# Nanobody recognition of a core-binding domain

A phenylalanine flanked by aspartates marked the end of a helix in the target, a core-binding (CB) domain-containing protein from Bacillota. Nearby, leucines and isoleucines lay among mostly acidic side chains.

Target sequence: MQSKPLTKLLEELEQELMRLGYTEGSLKFYRRRWKMLLDFAKSRGENYFSEQLGIDFVEKHFNILEKDFDKTLSQKDTQELRVIRMVGDFQLHHSVLRRYYKCLYPL

Starting nanobody: QVQLQESGGGLVQAGGSLRLSCAASGNINIGYIMGWYRQAPGKEREFVAGILSNSIRYADSVKGRFTISRDNAKNTVYLQMNSLKPEDTAVYYCAALQLYTLTRYWGQGTQVTVSS

Here is the predicted structure of the unmutated complex.
Amino acid sequence: MQSKPLTKLLEELEQELMRLGYTEGSLKFYRRRWKMLLDFAKSRGENYFSEQLGIDFVEKHFNILEKDFDKTLSQKDTQELRVIRMVGDFQLHHSVLRRYYKCLYPL
Amino acid sequence: QVQLQESGGGLVQAGGSLRLSCAASGNINIGYIMGWYRQAPGKEREFVAGILSNSIRYADSVKGRFTISRDNAKNTVYLQMNSLKPEDTAVYYCAALQLYTLTRYWGQGTQVTVSS
Repeated sequence: MQSKPLTKLLEELEQELMRLGYTEGSLKFYRRRWKMLLDFAKSRGENYFSEQLGIDFVEKHFNILEKDFDKTLSQKDTQELRVIRMVGDFQLHHSVLRRYYKCLYPL
Repeated sequence: QVQLQESGGGLVQAGGSLRLSCAASGNINIGYIMGWYRQAPGKEREFVAGILSNSIRYADSVKGRFTISRDNAKNTVYLQMNSLKPEDTAVYYCAALQLYTLTRYWGQGTQVTVSS
């Protein structure tokens, strides 16, 4: 199913975000998190993205399990989850999904 | 969309045990934080236990007495409650948070009453 190493997938995703007009600030935010994801994958001997890899990364690096379900997640937590969701969606669809489009312009 | 149904509540003597079940209508194996909350009369709902992938967290008040687990084949999450105390009396709710949509799902709740 996956035909593309994570490094290549993220390179293509970055190019797509640039094509869509993402700001340099947004790209810097994603690049930093993608580097962390790559390092995490390498530490596990994994070369491909999977939903399980993404969930384990989020749990380990952002303590998401320690969040109270009954409370609204912070903006930071939401953005960290978006990093992983975007990678997974891009792997499946080879595009950035429409609802991410409203992140083209920083406020 | 996920629907959650709890079962296994009831009346039990202090020191006793109960096992709660939460059956989910969809696949909860990946992408969901599953958990248990409880609400005693006149109190706010409080966290009891949560599970994500292979990671588990418990509230301090139940650590060592309660065990959360899941059966992926049955799309069911369990809460084994041992050494029950009267202060464990509450309505227990199963909860799911879908990580990507941030949507929360709650069950209807099951009553646990621990008599002294």

All structures and binding effects here were calculated, and only experiments could confirm them. Residues are numbered sequentially along each chain, without an antibody numbering scheme.

The starting nanobody's first binding loop, CDR1, met the target's Glu51, Ile64 and Phe69. CDR2 lay against Ile55, Glu59 and Leu65, while CDR3 reached Phe69, Leu81 and Arg85. Each candidate was made from the best design so far and compared with it.

1. Changing the binder's isoleucine 51 to glutamine, in CDR2, left computed binding about the same. Both side chains only grazed the target's Leu65, so added polarity probably mattered little here. The starting design was retained.

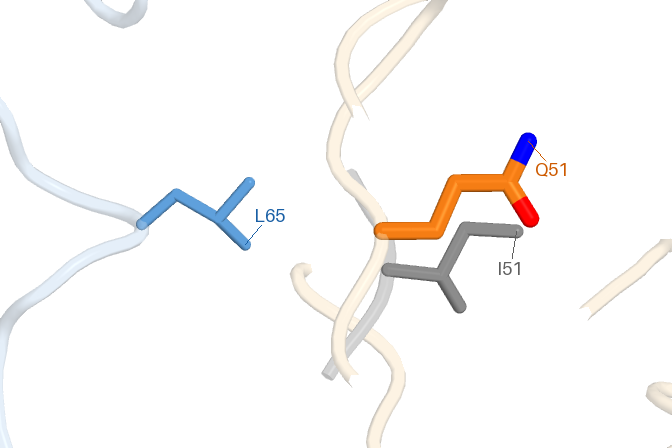
Isoleucine 51 to glutamine beside Leu65, with the old side chain gray, the new one orange and target residues blue. These views use one predicted model apiece and draw its polar contacts as dashes; the text follows the consensus of the predictions, so the two can differ.

2. With isoleucine 33 changed to threonine in CDR1, the binder was predicted to bind better. Isoleucine had rested on the target's Ile64 and Phe69, whereas threonine lay against Leu65 and hydrogen-bonded to Asp68. Having both a methyl and a hydroxyl plausibly suited this boundary between nonpolar and charged surface. The binder's Tyr37 lost its hydrogen bonds, while its Phe47 took over packing against Phe69. The edit was kept.

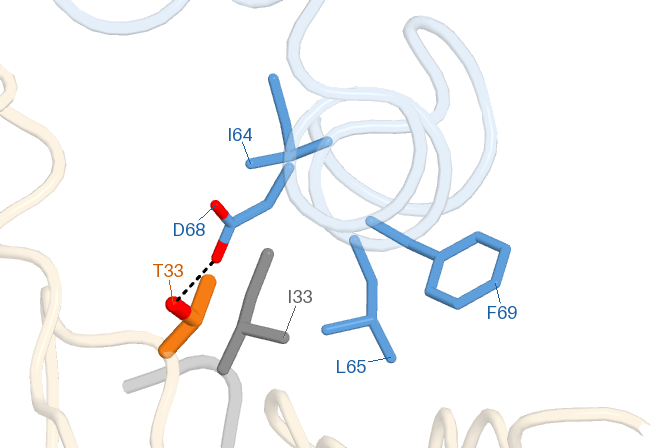
Isoleucine 33 to threonine, with the target's Ile64, Leu65, Asp68 and Phe69.

3. The CDR1 edit of glycine 31 to asparagine was expected to enhance affinity. Glycine had only brushed the target's Ile55. Asparagine sat against Glu51 and hydrogen-bonded to it, as a neutral amide readily does with a carboxylate, and the binder's Ile30 also gained contact with Ile55. This became the best design so far.

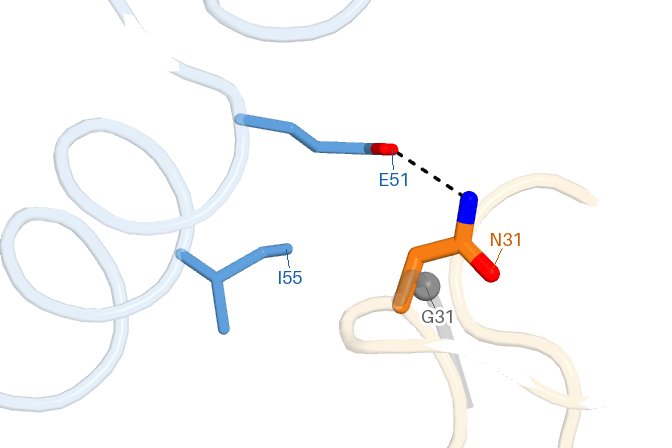
Glycine 31 to asparagine, near the target's Glu51 and Ile55.

4. Computed binding went down when tyrosine 100 was changed to tryptophan in CDR3. Both rings hydrogen-bonded to the target's Glu51 and lay against Leu81 and Arg85, but tryptophan touched Val58 in place of Ile55. The binder's Leu52 also lost contact with Ile64, suggesting that the larger ring unsettled the surrounding fit. Tyrosine stayed.

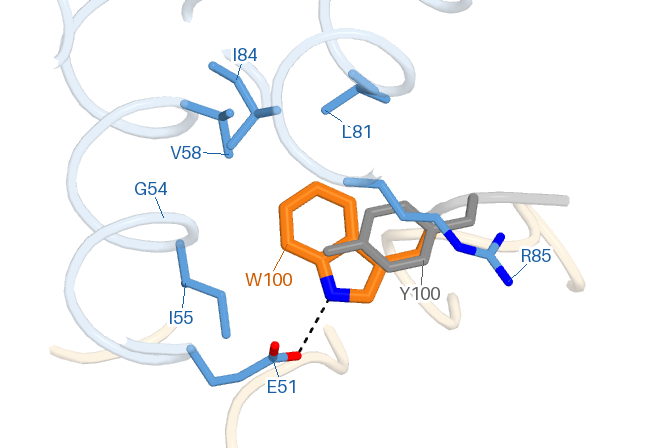
Tyrosine 100 to tryptophan, among the target's Glu51, Ile55, Val58, Leu81 and Arg85.

5. A candidate combining glycine 50 to lysine and serine 53 to threonine, both in CDR2, was far less likely to bind, by the model. Glycine had just reached the target's Leu65, and serine had hydrogen-bonded to Asp56. No reliable bound arrangement emerged. Lysine may have lacked room, or threonine's methyl may have disturbed the hydrogen bond, and both edits were dropped.

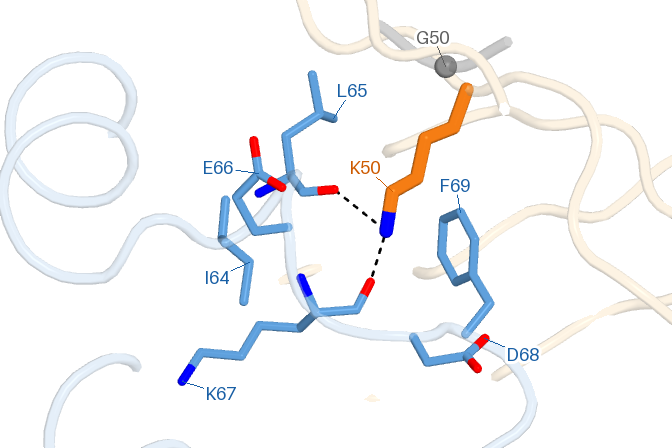
Glycine 50 to lysine, beside the target's stretch from Ile64 to Phe69.

6. Together, asparagine 29 to glycine and isoleucine 30 to valine in CDR1, with asparagine 54 to glycine in CDR2, were predicted to make the nanobody bind better. Valine preserved isoleucine's packing against the target's Glu51, Gln52 and Ile55. Neither glycine made a lasting contact, and the asparagines had made little or none. The contacts did not explain the gain or single out an edit, and all three were carried forward.

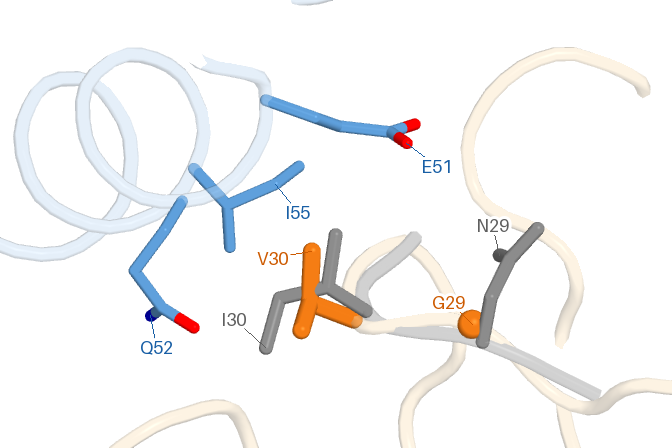
Isoleucine 30 to valine and asparagine 29 to glycine, with the target's Glu51, Gln52 and Ile55.

7. Changing arginine 57 to leucine in CDR2 was expected to leave affinity essentially unchanged. Arginine had lain against the target's Glu66 and formed a salt bridge with Asp70. Leucine gave up that charge pair but packed against Leu65 as well as Glu66, apparently an even trade. Arginine remained.

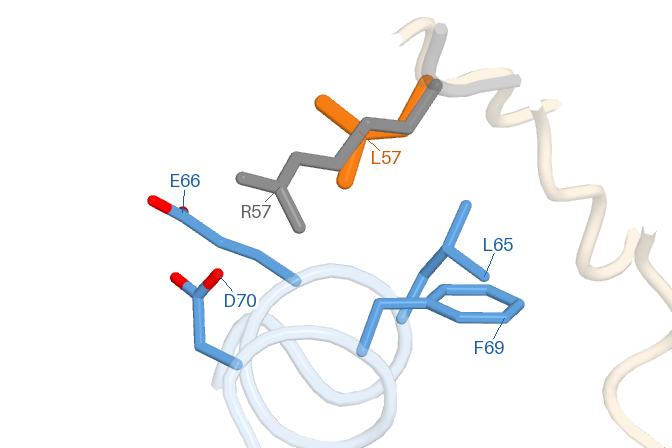
Arginine 57 to leucine, near the target's Leu65, Glu66, Phe69 and Asp70.

8. Methionine 34 to isoleucine in CDR1, paired with tyrosine 100 to histidine in CDR3, sent computed binding sharply down. Either residue at position 34 only skimmed the target's Phe69. Histidine kept the hydrogen bonds to Glu51 and Arg85 but, like tryptophan earlier, lost Ile55. That lost packing may have mattered, although an effect of isoleucine on the binder's own structure could not be excluded. Neither edit was kept.

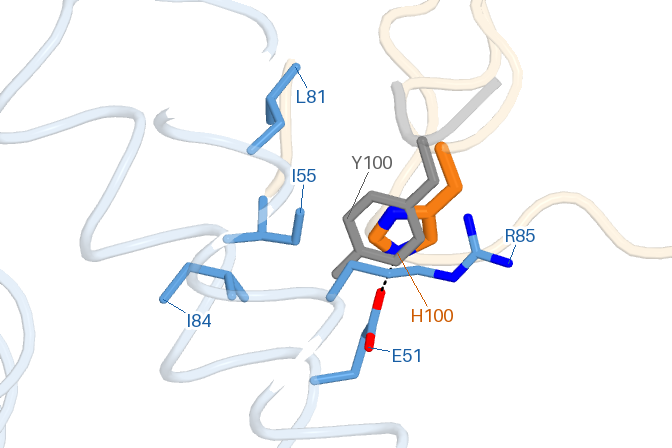
Tyrosine 100 to histidine, among the target's Glu51, Ile55, Leu81, Ile84 and Arg85.

9. Valine 30 to tyrosine in CDR1 and leucine 99 to phenylalanine in CDR3 were together expected to reduce affinity greatly. Valine had fitted against the target's Glu51, Gln52 and Ile55, and leucine against Ile64 and Leu81. The candidate could not be placed on the target with confidence. Either aromatic ring might have been too bulky, and both were discarded.

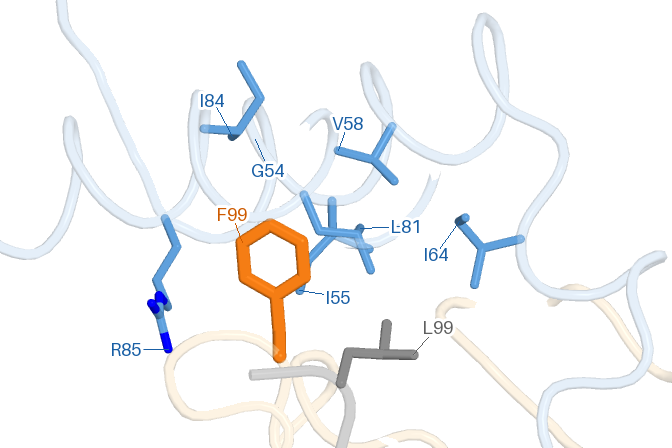
Leucine 99 to phenylalanine, with target residues including Ile55, Val58, Ile64 and Leu81.

10. With serine 53 changed to threonine in CDR2, and leucine 97 to tyrosine and tyrosine 100 to leucine in CDR3, the binder was predicted to bind much worse. Serine had hydrogen-bonded to the target's Gln52 and Asp56, and Leu97 had rested on Asp68. Leucine at position 100 could not supply tyrosine's side-chain hydrogen bond to Glu51, but without a dependable modelled complex the cause stayed uncertain. The edits were set aside.

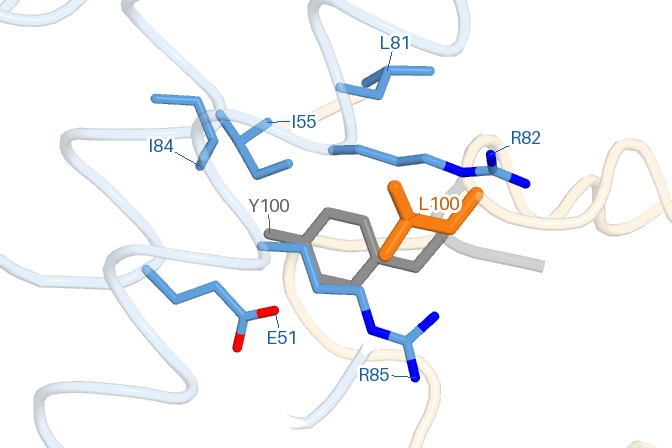
Tyrosine 100 to leucine, laid onto the earlier design's pose near the target's Glu51, Ile55 and Arg85.

11. Combining methionine 34 to tryptophan in CDR1 with arginine 57 to leucine in CDR2 made the nanobody more likely to bind, by the model. Leucine again exchanged the salt bridge to the target's Asp70 for packing on Leu65. Methionine had grazed Phe69, and tryptophan made no persistent target contact. Since the leucine edit alone had been neutral, tryptophan seemed to contribute, alone or with leucine, perhaps by supporting the loops from within. Both edits were kept.

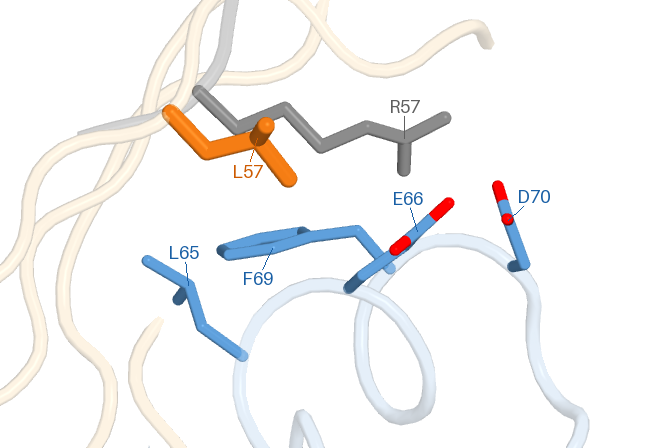
Arginine 57 to leucine, with the target's Leu65, Glu66, Phe69 and Asp70.

12. Computed binding held roughly level after leucine 102 was changed to arginine in CDR3. Leucine had packed against the target's Thr78. Arginine hydrogen-bonded to Thr78 and to the backbone of Leu73, against which it also lay. Meanwhile the binder's Tyr100 lost its backbone hydrogen bond to Arg85, possibly offsetting these additions. Leucine was retained.

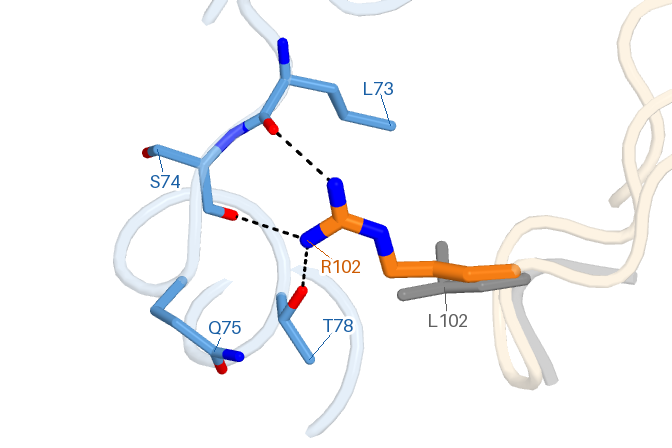
Leucine 102 to arginine, beside the target's Leu73, Ser74, Gln75 and Thr78.

13. The edit of asparagine 31 to aspartate in CDR1 was expected to reduce affinity. Packing against the target's Glu51 and Ile55 persisted, but the hydrogen bond to Glu51 gave way to neighbouring negative charges. The binder's Tyr100 also lost Ile55 and its backbone bond to Arg85. Because the two side chains were so alike in shape, repulsion was the likely cause. Asparagine stayed.

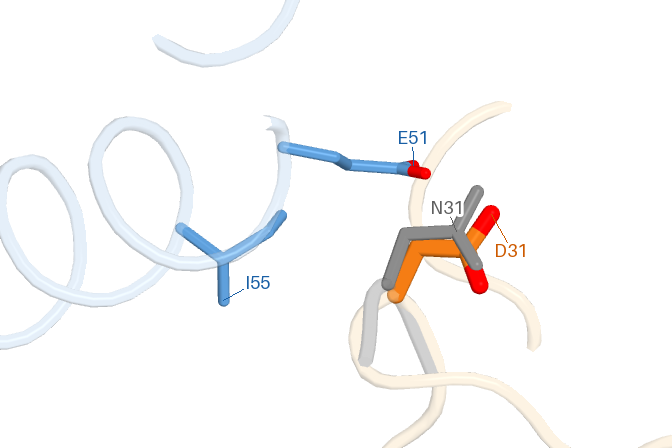
Asparagine 31 to aspartate, next to the target's Glu51 and Ile55.

14. A candidate with leucine 52 changed to aspartate in CDR2 and arginine 104 to lysine in CDR3 was predicted to bind far worse. Leucine had nestled among the target's Ile55, Glu59, Ile64 and Leu65, and arginine had formed a salt bridge with Asp68. No convincing complex was obtained. A carboxylate on a nonpolar patch edged by acids seemed the harsher change, since lysine conserved the charge, but the effects were not separated. Both edits were dropped.

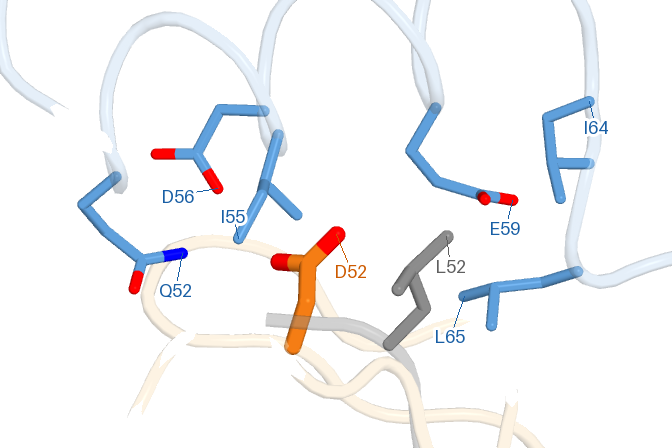
Leucine 52 to aspartate, among the target's Ile55, Asp56, Glu59, Ile64 and Leu65.

15. Computed binding fell steeply with leucine 52 changed to methionine and leucine 57 to phenylalanine, both in CDR2. Both leucines had packed against the target's Leu65, and the candidate had no well-defined bound position. As both replacements were nonpolar, shape probably mattered at one or both sites. The leucines remained.

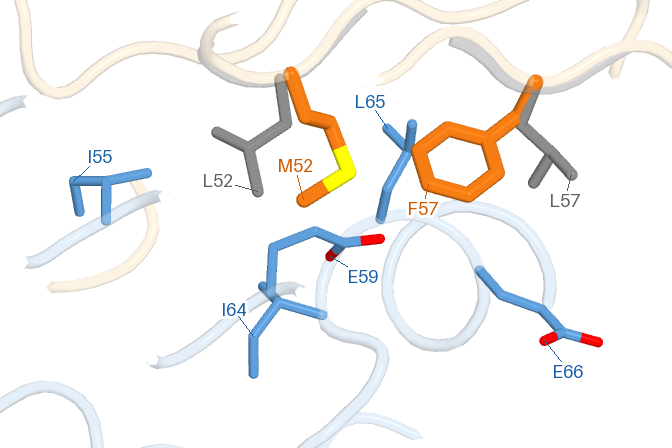
Leucine 52 to methionine and leucine 57 to phenylalanine, laid onto the earlier design's pose near the target's Ile55, Ile64, Leu65 and Glu66.

16. After isoleucine 56 was changed to leucine in CDR2, the binder was about as likely to bind, by the model. Both isomers made only glancing contact with the target's Leu65, so the shifted branch apparently mattered little. The edit was not adopted.

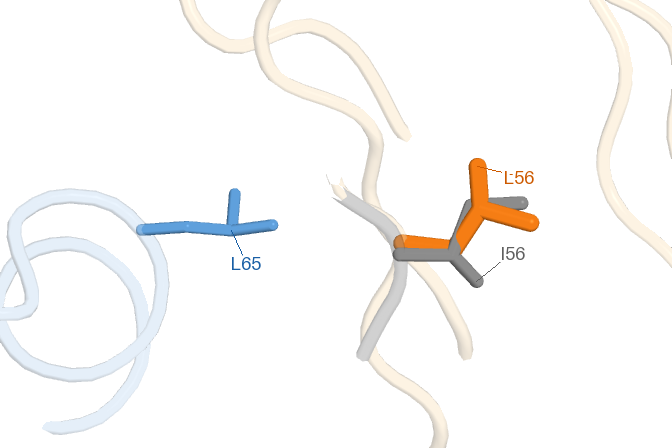
Isoleucine 56 to leucine, near the target's Leu65.

Candidate 11 was the best overall, carrying Gly29, Val30, Asn31, Thr33, Trp34, Gly54 and Leu57. Its interface was modelled with confidence, and it was predicted to bind far better than the starting nanobody.

Final nanobody: QVQLQESGGGLVQAGGSLRLSCAASGNIGVNYTWGWYRQAPGKEREFVAGILSGSILYADSVKGRFTISRDNAKNTVYLQMNSLKPEDTAVYYCAALQLYTLTRYWGQGTQVTVSS

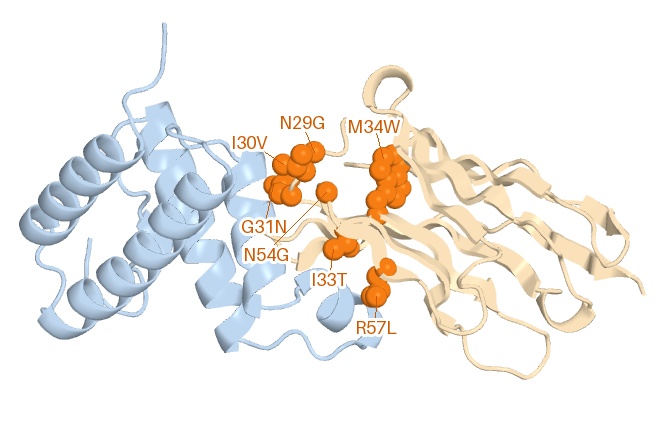
The final complex, with the target pale blue, the binder pale orange and side chains that differ from the start as orange spheres.

For this target, the predictions favored neutral hydrogen-bond donors facing the acids: the binder's Asn31 and Tyr100 at Glu51, Ser53 at Asp56, and Thr33 at Asp68, which also paired with the binder's Arg104. Compact aliphatic side chains at binder positions 30, 52, 57 and 99 covered the target's Ile55, Ile64, Leu65 and Leu81, while the framework's Tyr37 and Phe47 met Phe69. Tyrosine was the preferred residue among those tried at position 100, and tryptophan at 34 appeared to help indirectly. Binder positions 51, 56 and 102 tolerated the edits tried, and 57 also accepted arginine.

The predictions argued against a negative charge at binder position 31 and tryptophan at 100. They also suggested caution over replacing Leu52 or Ser53, or adding bulk at positions 30, 50, 57, 97 or 99, although those edits were only examined in combinations.